The target is an Initiator Rep protein domain-containing protein from Gammaproteobacteria.

Target sequence: MSDKISLNYLNELIRNAEKKDKKIDKILLGYKAYYFFMSDSEFHKEVTNSALSPSKRKYKNYKIKVTQDEYQIDLKFKEK

Starting minibinder sequence: GNLPSEEERREQRRIAYKLIRFLKELAGDMVAAHRELNALKKRVETDPDADYMKIIDQALAVGVKLLMQ

Co-folded model of the target and the binder:
Amino acid sequence: MSDKISLNYLNELIRNAEKKDKKIDKILLGYKAYYFFMSDSEFHKEVTNSALSPSKRKYKNYKIKVTQDEYQIDLKFKEK
Amino acid sequence: GNLPSEEERREQRRIAYKLIRFLKELAGDMVAAHRELNALKKRVETDPDADYMKIIDQALAVGVKLLMQ
């Protein structure tokens, strides 16, 4: 049950949005999802190397916003 | 930048507190982990100038270390 958090799911959300030419503003990650993703070595390395400040960190060059919605994994899109 | 709005600060504080509580539950009887997490919790509760995103990052480091070791 707790292992349903999947970095593959996030990667597929991003890939599908990019294939549809949707403009991603930021990635929304619930604090528990963020914790589990930070335990993945590749995610951790990319995110921690992306910025000095924890508030400015990015994944795949998209801003990360940590949220209260425990396991949220969503994309926020730019308005047009 | 490094200066979140008051609404963002309140949200980040709640996130920091919830994350620390969650990690303390995961830490079980590991005394050293609880000591570290309690220190971070005290900073959240008592430091009016706290950088909650930095505290979140520090708490994550404790939590990741617990699971990877």

Every structure here, and every verdict on whether an edit strengthens, weakens or preserves binding, comes from calculation rather than measurement.

Trial 1 applies N2H+L19M+F22E to the starting binder, which serves as the template until a variant outranks it. Predicted affinity falls sharply. In the template's first helix, F22 lies against target K32, Y35 and F36, and L19 against target Y31, while N2, in the terminal loop, only grazes target K56. The variant cannot be placed reliably on the target. A carboxylate is costly to bury among aromatic rings, which makes F22E the likeliest cause, although the edits are not separated.

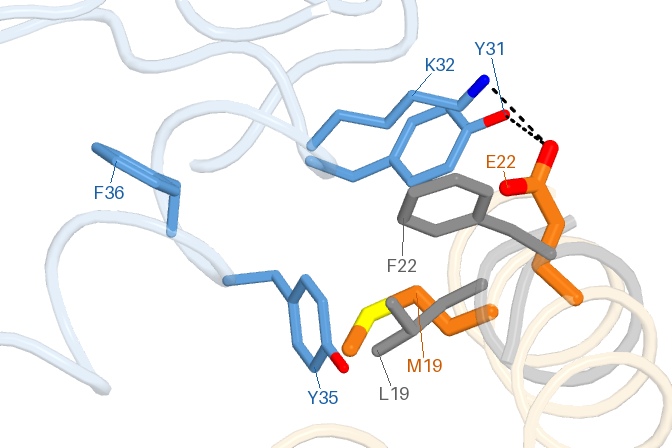
F22E and L19M beside target Y31, K32, Y35 and F36, with old side chains in gray, new ones in orange and target residues in blue. Only one of the repeated predictions is pictured each time, with dashes for its possible hydrogen bonds; the text goes by what most predictions agree on, which may be fewer bonds.

Trial 2, E11H+F22Q, is strongly disfavored by the calculation. It replaces the glutamate that rests on target Q68 and again removes the ring at binder position 22, and no dependable complex results. Glutamine is neutral, so if position 22 is responsible, the loss of nonpolar surface may be damaging even without an added charge.

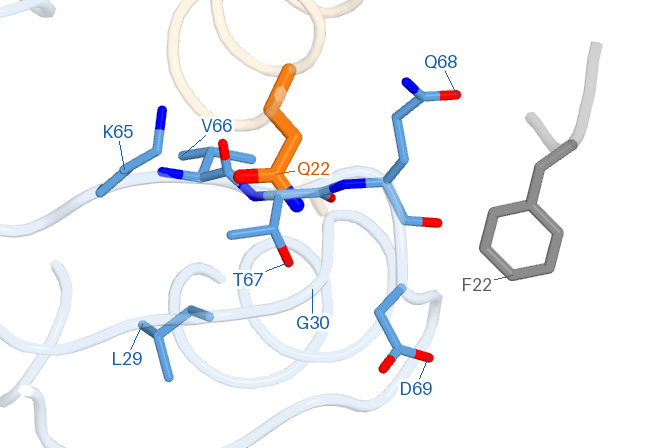
The F22Q variant overlaid on the template's pose, with target L29, G30 and K65 through D69.

In trial 3, E11M+I15L+F22V lowers predicted affinity by a wide margin. The template's I15 sits against target V66, T67 and Q68, where a strand runs into a loop; the variant's contacts are uncertain. All the new side chains are hydrophobic, which suggests that size and shape also count. Valine, for example, has neither the reach nor the flat face of phenylalanine.

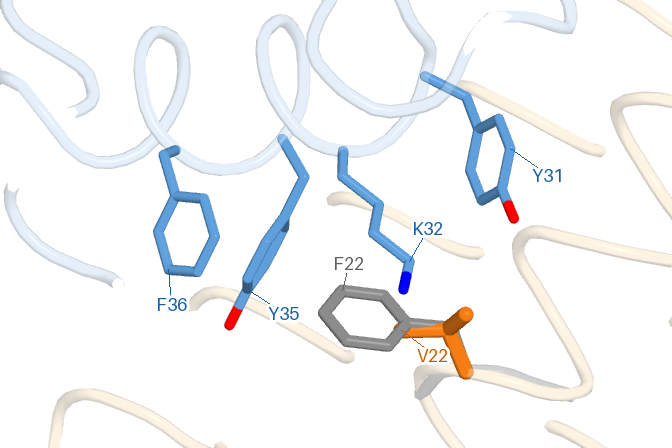
F22V overlaid on the template's pose, near target Y31, K32, Y35 and F36.

Trial 4 combines F22L+L26Q+D57H, and predicted affinity again drops steeply. Binder L26 normally joins F22 against target Y35, while D57, on the binder's third helix, touches target P54 and forms a salt bridge with target R57. No trustworthy binding mode emerges. The edits plausibly weaken separate patches together, thinning the nonpolar cover on Y35 and depriving the arginine of its acidic partner.

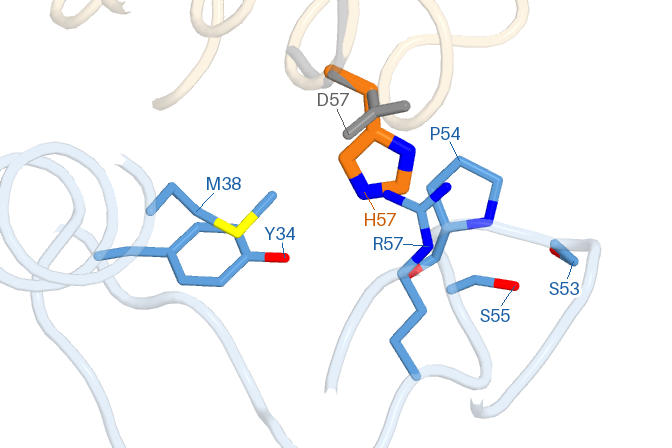
D57H superimposed on the template's pose, with target P54, S55 and R57 among its neighbors.

Trial 5, K18E+M68T, leaves predicted affinity about level, and the template is kept. Binder K18 leans on target Y31 and hydrogen-bonds to target Q68; glutamate retains the packing but loses the bond. Neither methionine nor threonine at binder position 68 makes a lasting contact. Meanwhile binder I15 gains contact with target Y31, and binder L67 with target S39. Either the hydrogen bond is worth little or these gains offset it.

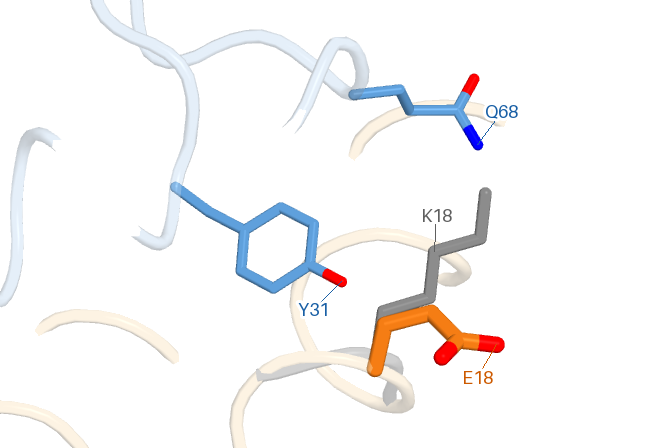
K18E next to target Y31 and Q68.

With R14N+F22K+L67M, trial 6 brings a large fall in predicted affinity. In the template, R14 lies along target Q68 and L67 against target Y35, but the variant has no reliable placement. Lysine offers a flexible chain with a charged tip where F22 offers a rigid ring. The recurrence of position 22 among the heavy losses implicates it, though always in company with other edits.

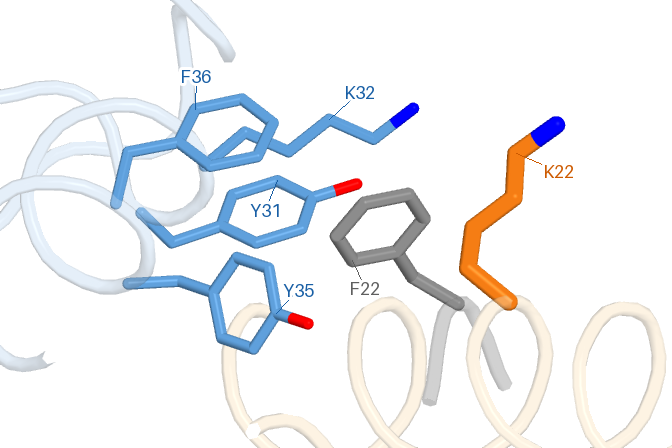
F22K with target Y31, K32, Y35 and F36.

Trial 7 introduces N2H+V64I. Predicted affinity rises greatly, and the variant becomes the template. The contact partners are unchanged: histidine brushes target K56 as asparagine does, and isoleucine, on the third helix, meets target M38 as valine does. Its extra carbon may fill the space beside the methionine more completely, but the contacts do not account for so large a gain, and neither edit is tested alone.

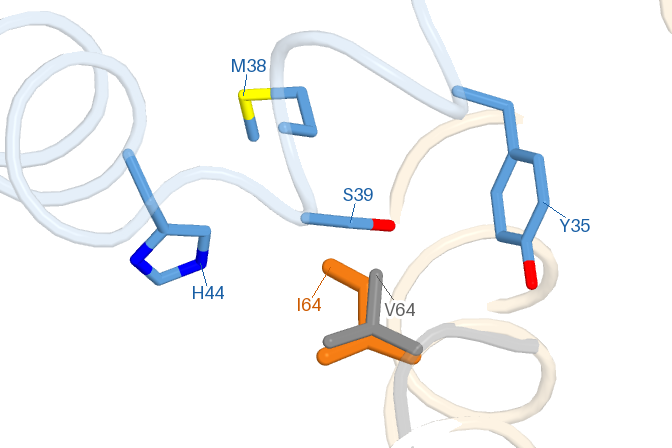
V64I among target Y35, M38, S39 and H44.

For trial 8, R14Y+I15V+D57Q, the calculation is strongly unfavorable. The modelled complex is too uncertain to show new contacts. Chemically, valine shortens the side chain facing target V66, T67 and Q68, tyrosine puts a rigid ring in place of the arginine beside Q68, and neutral glutamine cannot preserve the salt bridge to target R57. Any of these could contribute.

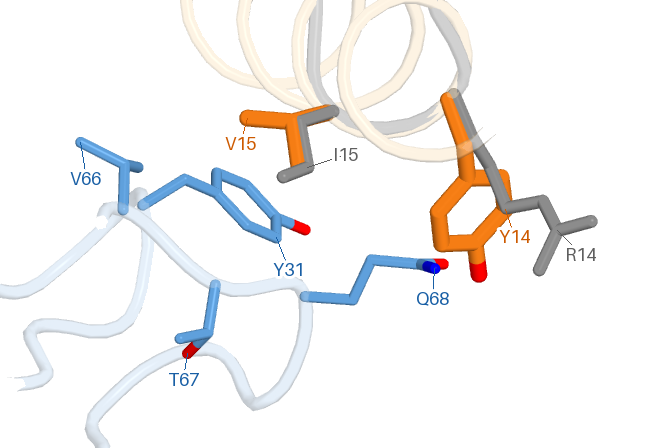
I15V and R14Y overlaid on the template's pose, with target Y31, V66, T67 and Q68.

Trial 9 tests R14N+M53R+D57W, and predicted affinity falls far below the template's. Before the edits, binder M53 rests on target P54 and S55, near the salt bridge made by binder D57; afterward, no credible arrangement is found. This target loop carries K56 and R57, so removing an acid while adding an arginine probably turns attraction into repulsion. Tryptophan may also crowd the loop.

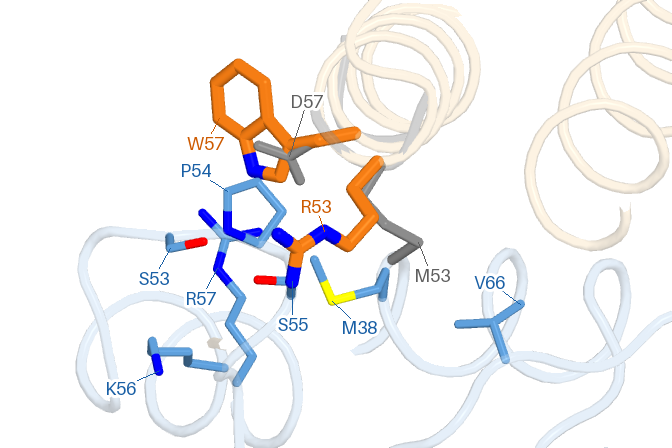
D57W and M53R superimposed on the template's pose, beside target S53 through R57.

Trial 10 makes the single edit E11D, which the calculation favors and which passes into the template. Where glutamate simply lies against target Q68, aspartate forms a hydrogen bond with it. The charge is the same and the side chain is one methylene shorter, so the benefit probably comes from geometry: the carboxylate is better placed to meet the glutamine, and has less flexibility to give up.

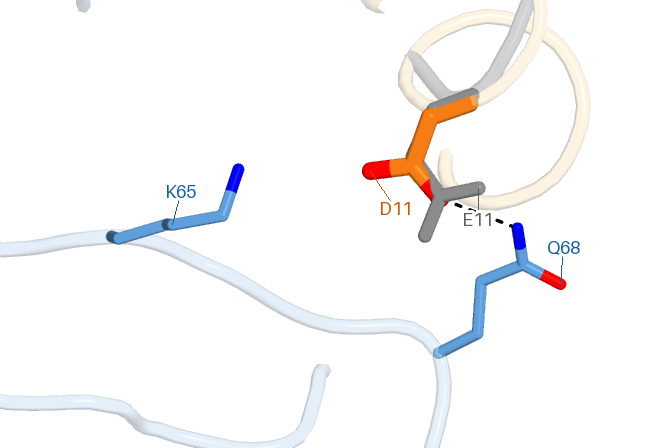
E11D near target K65 and Q68.

In trial 11, D11E+Q12E+L60T, predicted affinity falls. Binder position 11 reverts from hydrogen bonding to packing against target Q68, and position 12 stays out of steady contact. On the third helix, L60 nestles against target Y34 and Y35, whereas threonine meets target M38 instead; binder I64 also picks up target S39. Undoing the previous gain could explain the decline, so the cost of leaving the tyrosines remains uncertain.

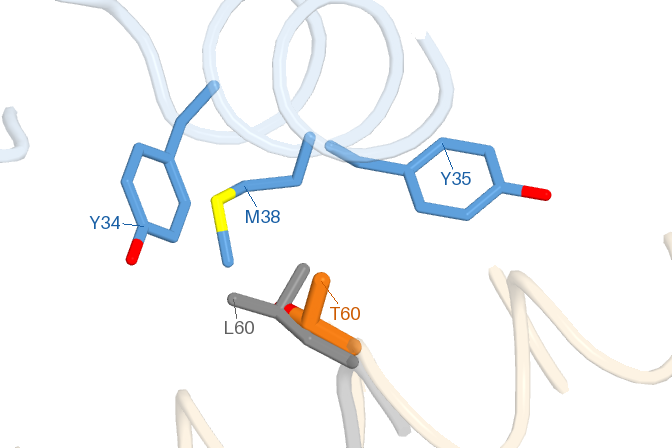
L60T with target Y34, Y35 and M38.

Trial 12, D11N+K18H+M68W, is heavily disfavored by the calculation. Asparagine keeps the hydrogen bond to target Q68, histidine stays on target Y31 but loses the lysine's bond to Q68, and tryptophan finds no stable partner. Since K18E gives up the same bond without an evident net penalty, these contacts do not explain the size of the loss.

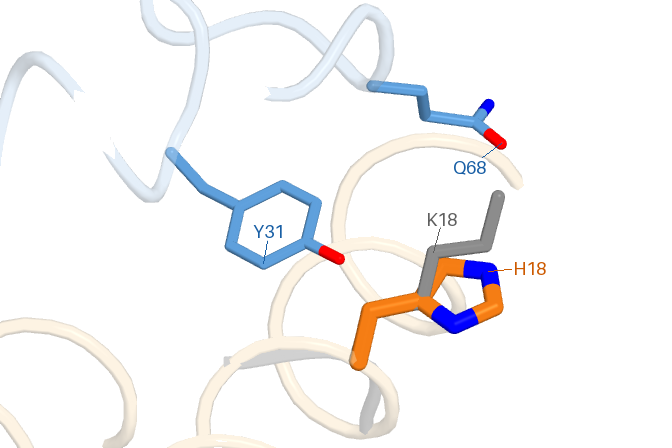
K18H beside target Y31 and Q68.

Trial 13 brings in G1D+R21K+L26M, with no appreciable change in predicted affinity, and the edits are not retained. Aspartate settles against target K56, which glycine only skims, and binder position 21 has no steady contact either way. Methionine takes over the leucine's contact with target Y35, suggesting that position 26 accepts another nonpolar side chain of similar size.

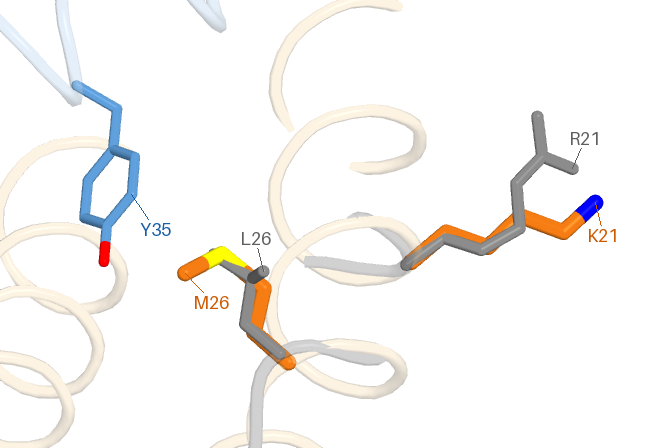
L26M and R21K with target Y35.

Trial 14 pairs L19W+D57Q, and predicted affinity plunges. The template's L19 fits against target Y31, and its D57 pairs with target R57; the variant yields no convincing complex. An indole may be too bulky for the leucine's place, but the missing negative charge is an equally reasonable explanation.

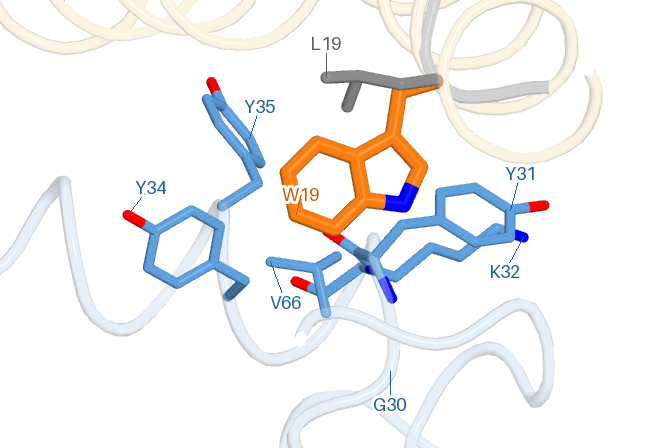
L19W overlaid on the template's pose, among target Y31, K32, Y34, Y35 and V66.

The edits of trial 15, K18R+F22R+D57T, produce a severe drop in predicted affinity. The binder's position on the target becomes uncertain. K18R is chemically conservative, so suspicion falls mainly on the others, which put a charge where the phenyl ring meets target K32, Y35 and F36 and remove the acid facing target R57.

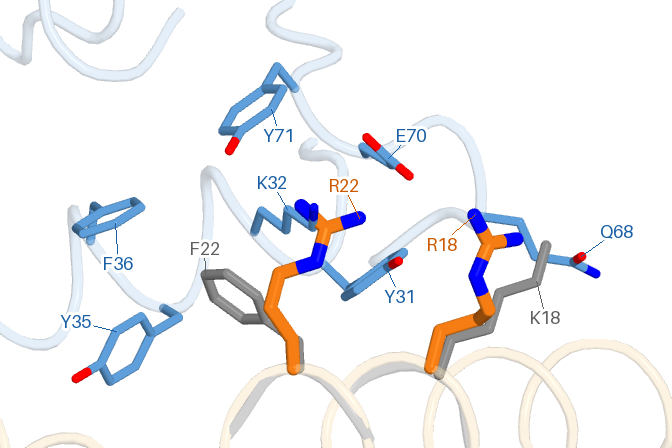
F22R and K18R superimposed on the template's pose, with target Y31, K32, Y35, F36 and Q68.

Trial 16 tries G1R+I15S+F22Y, which the calculation strongly disfavors. The binder is modelled in a different pose. Serine meets target Y71 instead of the isoleucine's V66, T67 and Q68; tyrosine leaves the phenylalanine's site and only grazes target Y9 and L13; and arginine holds no steady contact. More polar side chains at positions 15 and 22 may leave too little hydrophobic anchoring to fix the original arrangement.

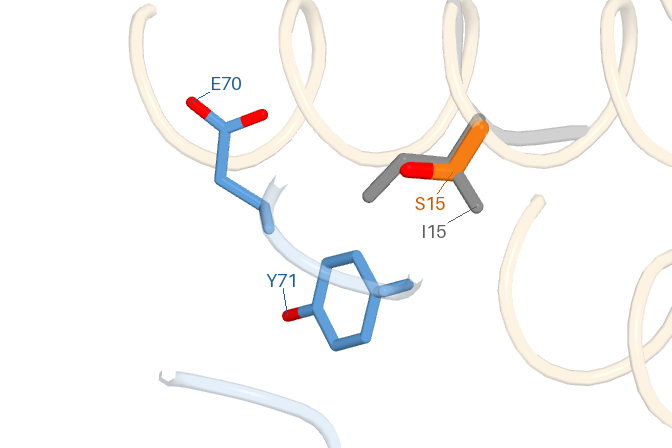
I15S with the template overlaid on the variant's pose, near target E70 and Y71.

In trial 17, G1Y+D57Q+L67Y sends predicted affinity far down. New contacts cannot be assigned with confidence. The edits enlarge the residue near target K56, swap the leucine on target Y35 for a bulkier ring, and neutralize the partner of target R57. D57Q is shared with trials 8 and 14, which strengthens the inference that the salt bridge matters.

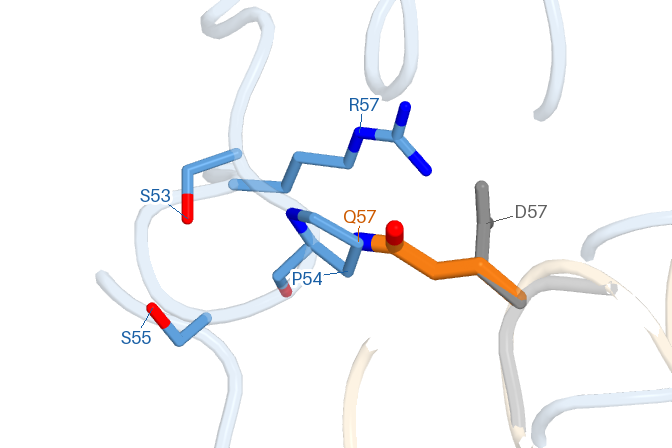
D57Q overlaid on the template's pose, beside target S53, P54, S55 and R57.

Trial 18 applies G1S+H2D+R14A. Predicted affinity rises, and all three edits enter the template. H2 has no steady contact in the preceding template, whereas aspartate forms a salt bridge with target K56. Serine loses the glycine's faint touch on that lysine, and alanine scarcely reaches target Q68, giving up the packing and hydrogen bond that R14 makes there. The new charge pair is a plausible source of the gain, though it is not isolated, and the arginine appears dispensable in this setting.

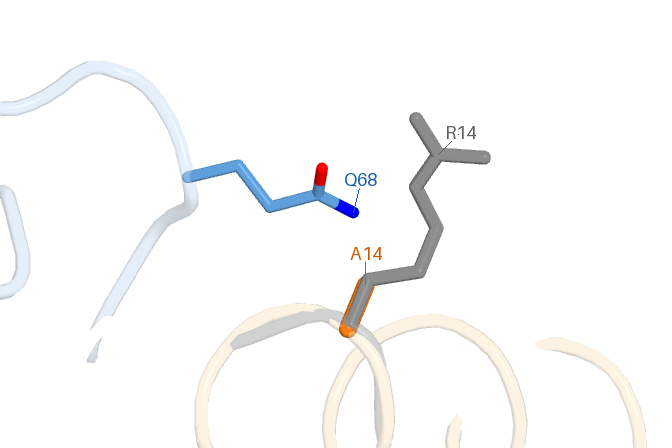
R14A next to target Q68.

Trial 19 consists of I15F alone, and predicted affinity falls steeply, leaving the template as it is. Phenylalanine keeps the contacts with target V66, T67 and Q68 and adds target Y31, which binder F22 now touches too. However, binder D11 loses its hydrogen bond to Q68, and binder M53 parts from target P54 and S55. The larger ring seems to shift the binder, gaining local contact at the expense of the wider fit.

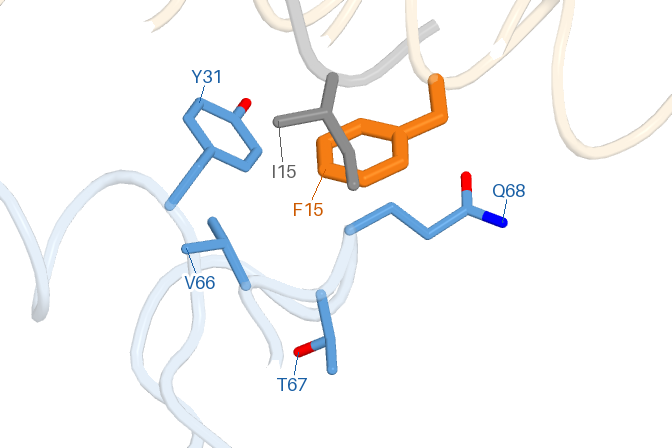
I15F among target Y31, V66, T67 and Q68.

The best design overall is the variant from trial 18. It differs from the start by G1S+N2D+E11D+R14A+V64I, ranks far above it in predicted affinity, and has a confidently modelled interface.

Final sequence: SDLPSEEERRDQRAIAYKLIRFLKELAGDMVAAHRELNALKKRVETDPDADYMKIIDQALAVGIKLLMQ

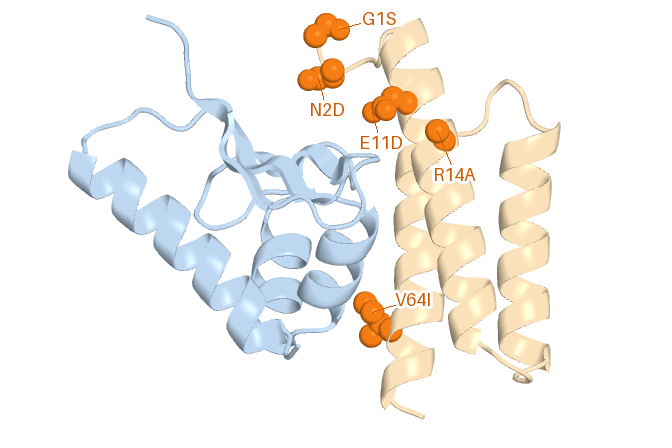
The whole final complex, with the target in pale blue, the binder in pale orange and the side chains that differ from the start as orange spheres.

The predictions favor a binder that surrounds the target's helical, aromatic surface with well-fitted nonpolar side chains. Target Y35 is central: binder F22, L23, L26, L60 and L67 gather against it, and the backbone of binder G63 hydrogen-bonds to it. Phenylalanine is the preferred residue at position 22, since every variant replacing it, whether with a charged, polar, aliphatic or tyrosine side chain, fares far worse, though each carries other edits. Leucine is the best-supported choice at binder positions 19, 60 and 67, while position 26 appears to accept methionine as well. Isoleucine at position 64, against target M38, accompanies the largest predicted gain. Facing the target strand, position 15 is best left as isoleucine; enlarging it to phenylalanine is enough to cause a large predicted loss.

Around this core, the calculation favors short acidic side chains: binder D57 paired with target R57, D2 with target K56, and D11 hydrogen-bonded to target Q68, the last supported by a single-edit comparison. Binder positions 14 and 18 seem less demanding, tolerating alanine and glutamate respectively in the combinations tried. The changes to avoid, on these predictions, are removing the phenyl ring at 22, losing the acid at 57, bringing positive charge toward the target's K56 and R57, and forcing large aromatic side chains into positions 15 or, less certainly, 19.